An exposed β-strand poses a particular chemical problem for a binder. Its backbone amides and carbonyls can already hydrogen-bond to water, so an incoming protein has to replace those bonds with good geometry while fitting its side chains to the surrounding surface. The site considered here, on a Bet v I/major latex protein domain-containing protein from Vigna, combines such a strand with a nearby loop and helix, where greasy and polar groups sit side by side.

The target sequence is: MANSQVQKLESNVYLEEAAELVFDVFCNKTYCIAKVFPTKVKSIDINEGEWGTEGSITSWKYVHDGNNCVAKEVIGDIDRKNCKVSFKVIEGDLLQKYKSFKFVMQFIPKEDGSVTKLVLEYEKQNYDTPDPVTMLQFGNEVIKKVGDFLKKD

The starting design, a 63-residue minibinder, is: MTEAERDALELRRALDRALRAVRLAARASGADELVLTNVLNLSGRDITLRVSESDGIETIRIS

All structures and changes in binding described here are computational predictions, with no experimental measurement behind them.

At the start, the binder's first strand, from Asp32 to Asn38, runs along target residues Gln7 to Tyr14. Its first helix and the following loop reach the target's Asp131, Gln137 and Lys144. Each candidate is made by mutating the incumbent, the best design so far, and is judged against it.

The first candidate changes Val35 to Ala and Leu36 to Tyr, both in the binder's first strand. The modelled interaction gets much stronger. Ala35 keeps valine's backbone pairing and packing with target Glu10. Tyr36 lies against target Leu9 and Asp131, as leucine did, but adds hydrogen bonds to Gln7 and Asp131. Elsewhere, binder Leu24 meets target Val133 and binder Glu33 engages target Asn12 and Tyr14, while binder Asn38 gives up its hydrogen bond to Gln7. A ring tipped with a hydroxyl plausibly suits this partly greasy, partly polar patch, though the two mutations cannot be credited separately. Both carry forward.

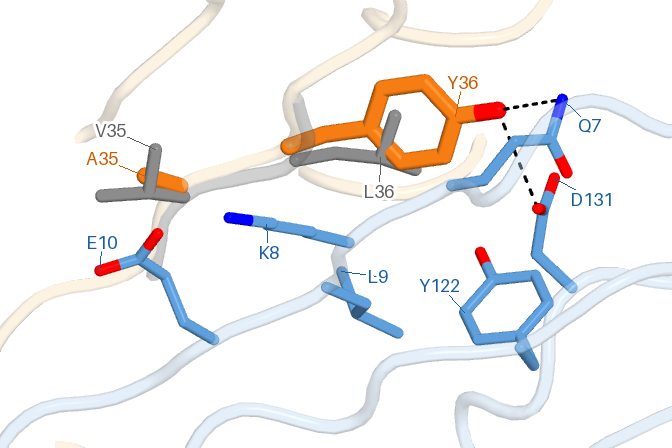
Val35 to Ala and Leu36 to Tyr, with old side chains in gray, new ones in orange, and target residues including Gln7, Leu9, Glu10 and Asp131 in blue. Throughout, dashed lines are the polar contacts of just the one model drawn; the description keeps to bonds found in a majority of the models.

Mutating Asp32 to Gln, at the start of the same strand, is predicted to destabilize the complex. Like aspartate, glutamine pairs with the backbone of target Asn12, hydrogen-bonds to the backbone of Tyr14 and rests against that residue. The contacts therefore do not explain the loss, although the extra length or missing charge may matter. Asp32 stays.

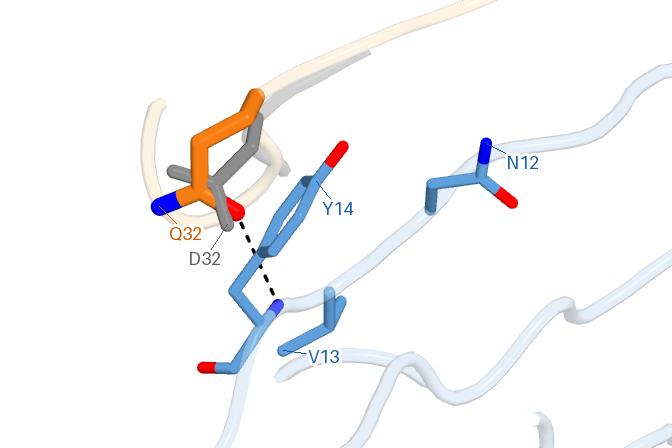
Asp32 to Gln beside target Asn12, Val13 and Tyr14.

A candidate with Ala35 changed to Thr is inferior by the score. Threonine preserves the backbone pairing and packing with target Glu10, but binder Arg50 loses its salt bridge to that glutamate, and binder Glu33 no longer rests against target Asn12 and Tyr14. Threonine generally suits strands, so the cost may lie in these disturbed surroundings.

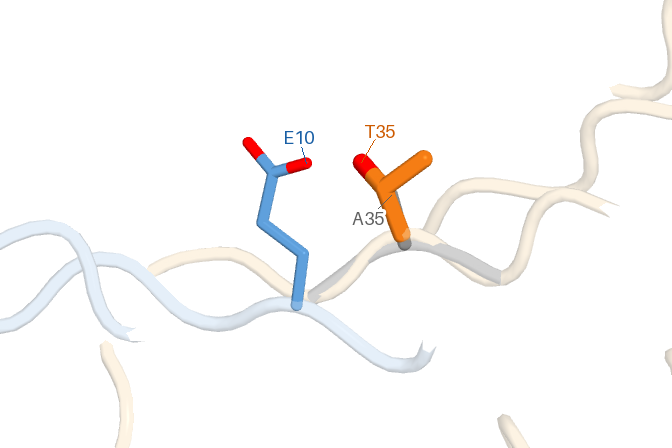
Ala35 to Thr beside target Glu10.

Changing Ser29 to Tyr in the binder's loop, together with Asp32 to Val, brings a large predicted loss. Ser29 had a backbone hydrogen bond to target Asn140, whereas tyrosine bonds to and leans on Glu141. Val32 still pairs with target Asn12, but its hydrocarbon side chain cannot bond to the Tyr14 backbone. The hydrogen bond from binder Gly30 to target Lys144 also disappears. The new contacts seem a poor exchange for this polar network, and the incumbent stands.

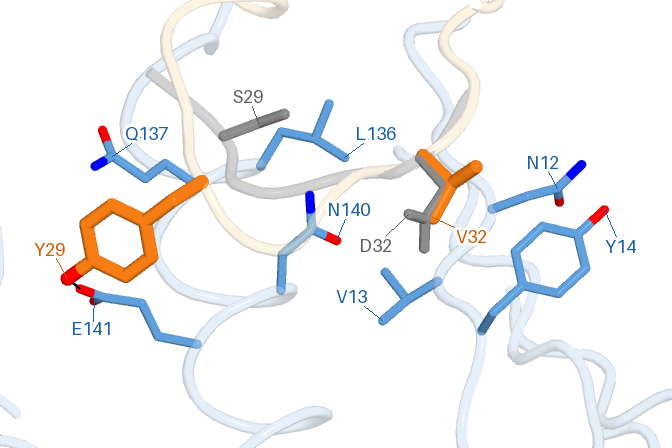
Ser29 to Tyr and Asp32 to Val, with target residues including Asn12, Tyr14, Asn140 and Glu141.

In the first helix, Arg13 to Tyr and Leu24 to Tyr leave the modelled interaction about the same. Position 13 has no lasting contact with the target in either form, and Tyr24 sits against target Val133 just as leucine did. The rings find no new partners, and neither is kept.

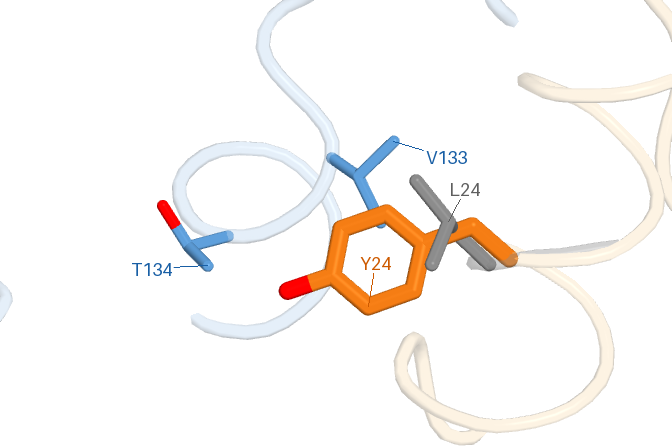
Leu24 to Tyr near target Val133 and Thr134.

The combination of Ala25 to Lys and Asp32 to Ser is far inferior by the score. In the incumbent, Ala25 on the helix touches target Val133, and Asp32 holds target Asn12 and Tyr14. The candidate cannot be placed reliably on the target, so its contacts are unknown. A long, charged lysine may fit badly beside valine, or serine may be an inadequate substitute for aspartate.

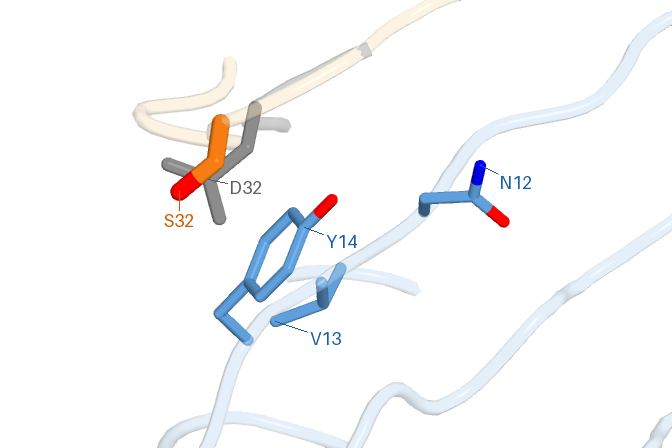
Asp32 to Ser with target Asn12, Val13 and Tyr14.

Ala21 to Val, also in the first helix, is predicted to stabilize the complex. Alanine touched only target Asp131, while valine also reaches Leu9 on the target strand. Its added methyl groups probably fill space beside that leucine and bury more nonpolar surface. Binder Tyr36 loses its hydrogen bond and packing with Asp131, but the trade is favorable overall, and Val21 joins the incumbent.

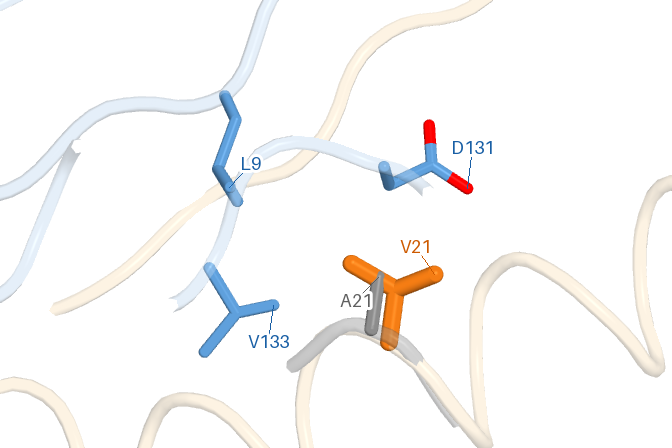
Ala21 to Val among target Leu9, Asp131 and Val133.

Earlier in that helix, mutating the binder's Glu10 to Phe produces no clear predicted change. The glutamate lay against target Met1 and Ala2, and phenylalanine makes no persistent contact. This suggests that touching the tip of the target chain contributes little. The binder retains its glutamate.

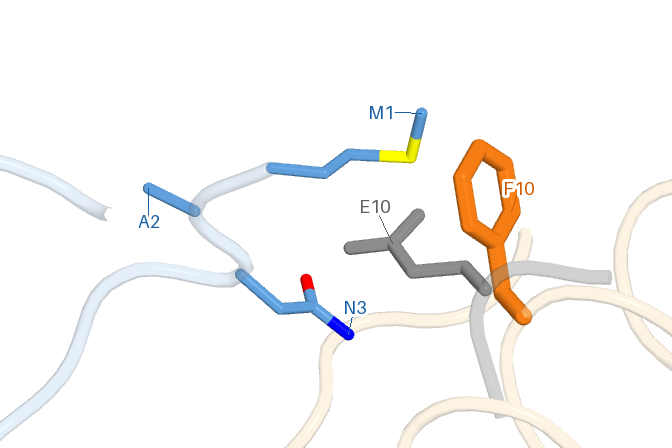
Binder Glu10 to Phe near target Met1, Ala2 and Asn3.

With Ala31 changed to Trp and Asp32 to Thr, the modelled interaction gets much weaker. The small loop alanine nestled against target Ser11, but tryptophan only grazes Asn12 and Asn140. Thr32 keeps its backbone pairing with Asn12 and loses the bond to Tyr14. Backbone hydrogen bonds from binder Ala28 and Ser29 to target Gln137 and Asn140 also go, though others form, including one from Ser29 to target Lys144. The pair appears to distort the turn from helix to strand, and it is dropped.

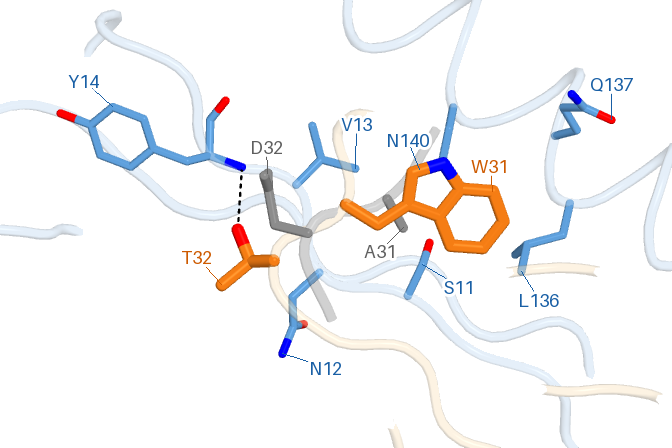
Ala31 to Trp and Asp32 to Thr, with target residues including Ser11, Asn12, Tyr14 and Asn140.

Leu34 to Tyr and Tyr36 to Pro are together predicted to destabilize the complex severely. In the incumbent, Leu34 contacts target Ser11, and Tyr36 bonds to target Gln7 while covering Leu9. No trustworthy arrangement emerges for the candidate. Proline is a natural suspect because it lacks an amide hydrogen and fits poorly within strands, but the larger residue at 34 may contribute too.

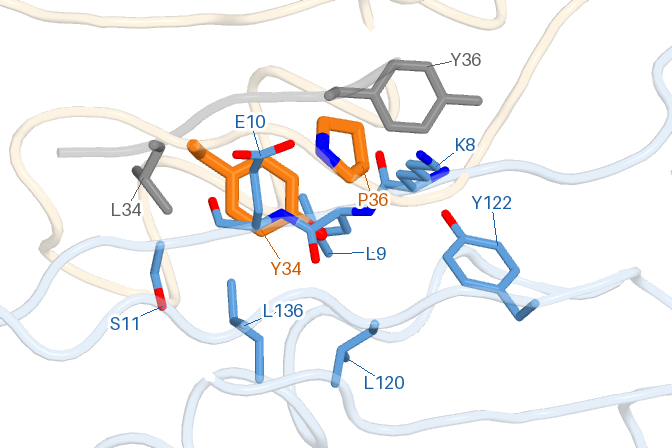
Leu34 to Tyr and Tyr36 to Pro, overlaid on the incumbent's pose near target Lys8, Leu9, Glu10 and Ser11.

Another candidate takes the binder's Glu10 to Trp and is roughly level by the score. Tryptophan merely brushes target Met1, where glutamate contacted both Met1 and Ala2. Binder Tyr36 and Val39 pick up packing with target Asp131 and Gln5, respectively, without a clear net benefit. The incumbent is unchanged.

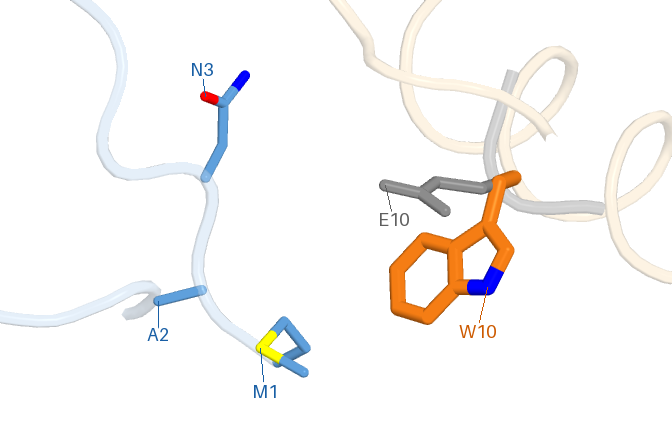
Binder Glu10 to Trp alongside target Met1, Ala2 and Asn3.

Asp32 to Phe, made alone, gives a large predicted loss. The binder's placement becomes uncertain, leaving no dependable contacts to compare with aspartate's hold on target Asn12 and Tyr14. A phenyl ring is bulky and cannot supply the side-chain hydrogen bond to Tyr14, and either feature could be responsible.

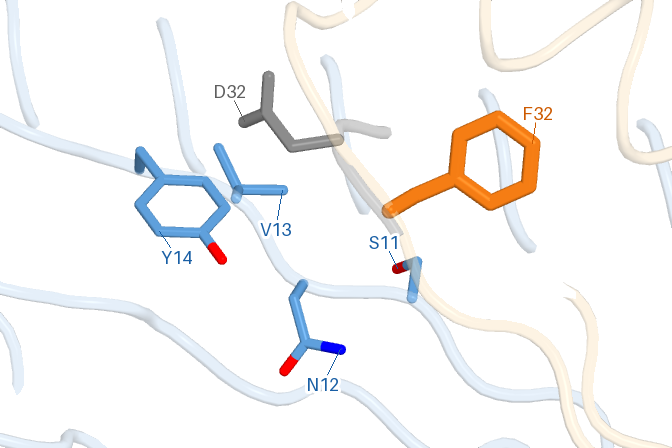
Asp32 to Phe with target Ser11, Asn12, Val13 and Tyr14.

Pairing Ala28 to Ile with Ala35 to Leu yields a candidate that is superior by the score. At the end of the helix, Ile28 keeps the backbone hydrogen bond to target Gln137 and adds packing against Val133 and Gln137. On the strand, Leu35 makes the same contacts with target Glu10 as alanine, although binder Arg50 loses its salt bridge there. Fuller coverage of the target helix is a plausible explanation, but neither mutation is tested alone. Both enter the incumbent.

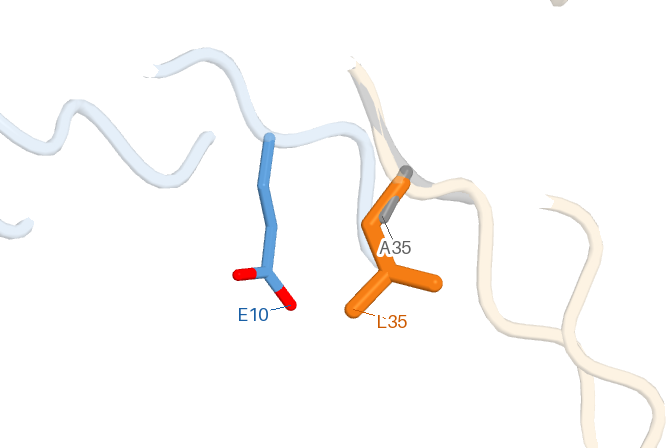
Ala35 to Leu next to target Glu10.

When Ile28 goes to Trp and Asn41 to Ser, the modelled interaction gets weaker. Tryptophan has only glancing contact with target Gln137, giving up isoleucine's snug fit against Val133 and Gln137 along with the backbone hydrogen bond. Position 41, on the strand, scarcely reaches target Asn3 either way. The contacts suggest an oversized ring at 28 as the likelier cause, without isolating it. Neither mutation is retained.

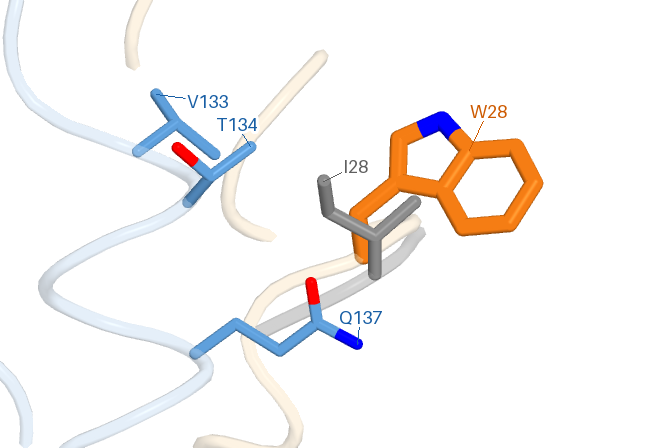
Ile28 to Trp near target Val133, Thr134 and Gln137.

Leu24 to Glu and Glu33 to Asp amount to neither a predicted gain nor a loss. Glu24 still touches target Val133, presumably through its methylene groups. Asp33 retains the backbone pairing with target Asn12 and the hydrogen bonds to Asn12 and Tyr14, but the shorter side chain stops packing against Tyr14. With so much preserved, a tie is understandable, and the incumbent remains.

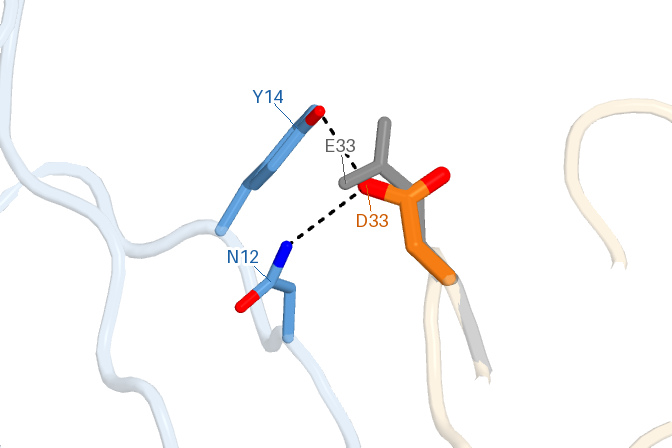
Glu33 to Asp beside target Asn12 and Tyr14.

A candidate carrying Ser29 to Asn and Tyr36 to Arg is far inferior by the score. In the incumbent, Ser29 contacts target Leu136 and Asn140, while Tyr36 engages target Gln7, Leu9 and Asp131. Arginine might look attractive near an aspartate, yet no reliable bound structure results. It may be a poor replacement for the ring over Leu9, or asparagine may crowd the loop.

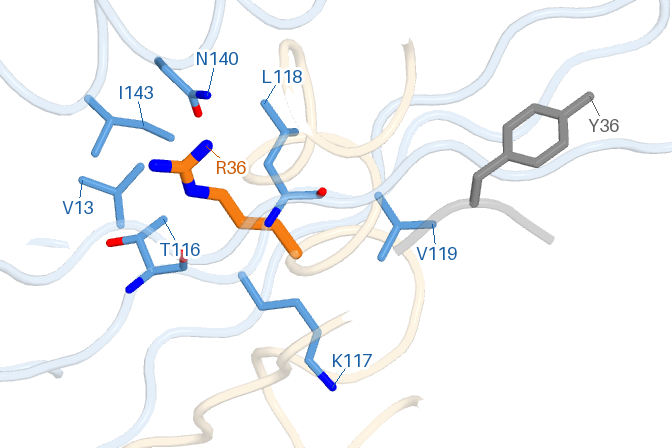
Tyr36 to Arg, superimposed on the incumbent's pose, with target residues including Val13, Leu118, Asn140 and Ile143.

Mutating Asp32 to Leu is predicted to destabilize the complex greatly. Aspartate's contacts with target Asn12 and Tyr14 give way to a model too uncertain to interpret. Leucine branches at the same carbon as aspartate but is nonpolar, which suggests that a similar shape is insufficient without the polar group. Asp32 is kept.

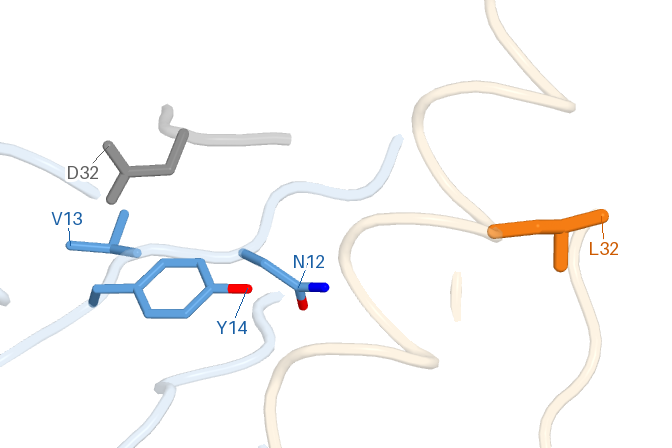
Asp32 to Leu, overlaid on the incumbent's pose beside target Asn12, Val13 and Tyr14.

The best design overall is the candidate that introduces Ile28 and Leu35. It differs from the start by Ala21 to Val, Ala28 to Ile, Val35 to Leu and Leu36 to Tyr. Its predicted gain over the start is large, and its interface is modelled with confidence.

Its sequence is: MTEAERDALELRRALDRALRVVRLAARISGADELLYTNVLNLSGRDITLRVSESDGIETIRIS

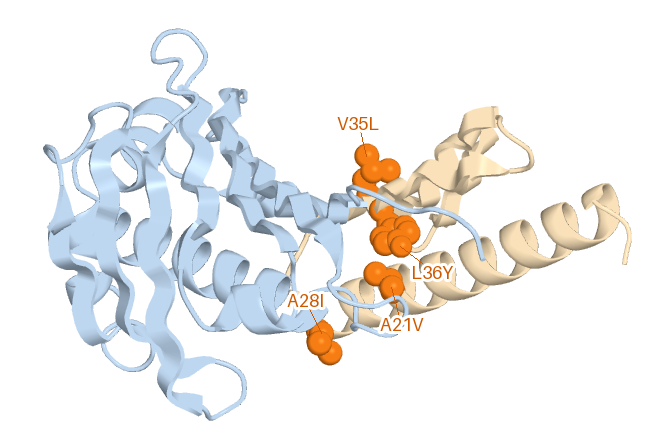
The whole final complex, with the target in pale blue, the binder in pale orange and side chains that differ from the start as orange spheres.

For this target, the predictions favor a binder strand whose residues 32, 33, 35 and 37 pair with the backbone of target Asn12, Glu10 and Lys8. Position 32 prefers aspartate, whose short polar side chain reaches the backbone of target Tyr14. Every candidate replacing it fares worse, and phenylalanine or leucine alone causes a large predicted loss. Tyrosine at 36 offers both a ring for target Leu9 and a hydroxyl for Gln7. Position 35 accommodates alanine or leucine, while threonine is disfavored.

On the binder helix, the predictions favor medium-sized hydrophobic side chains: valine at 21 against target Leu9 and, in company with Leu35, isoleucine at 28 against target Val133 and Gln137. Binder positions 10, 13, 24 and 33 tolerate the substitutions tried. On the less direct evidence of paired mutations, the changes to avoid are proline or arginine at 36, lysine at 25, tryptophan at 28, and larger residues at 29 and 31, where a compact loop lets the binder's backbone reach target Asn140 and Lys144.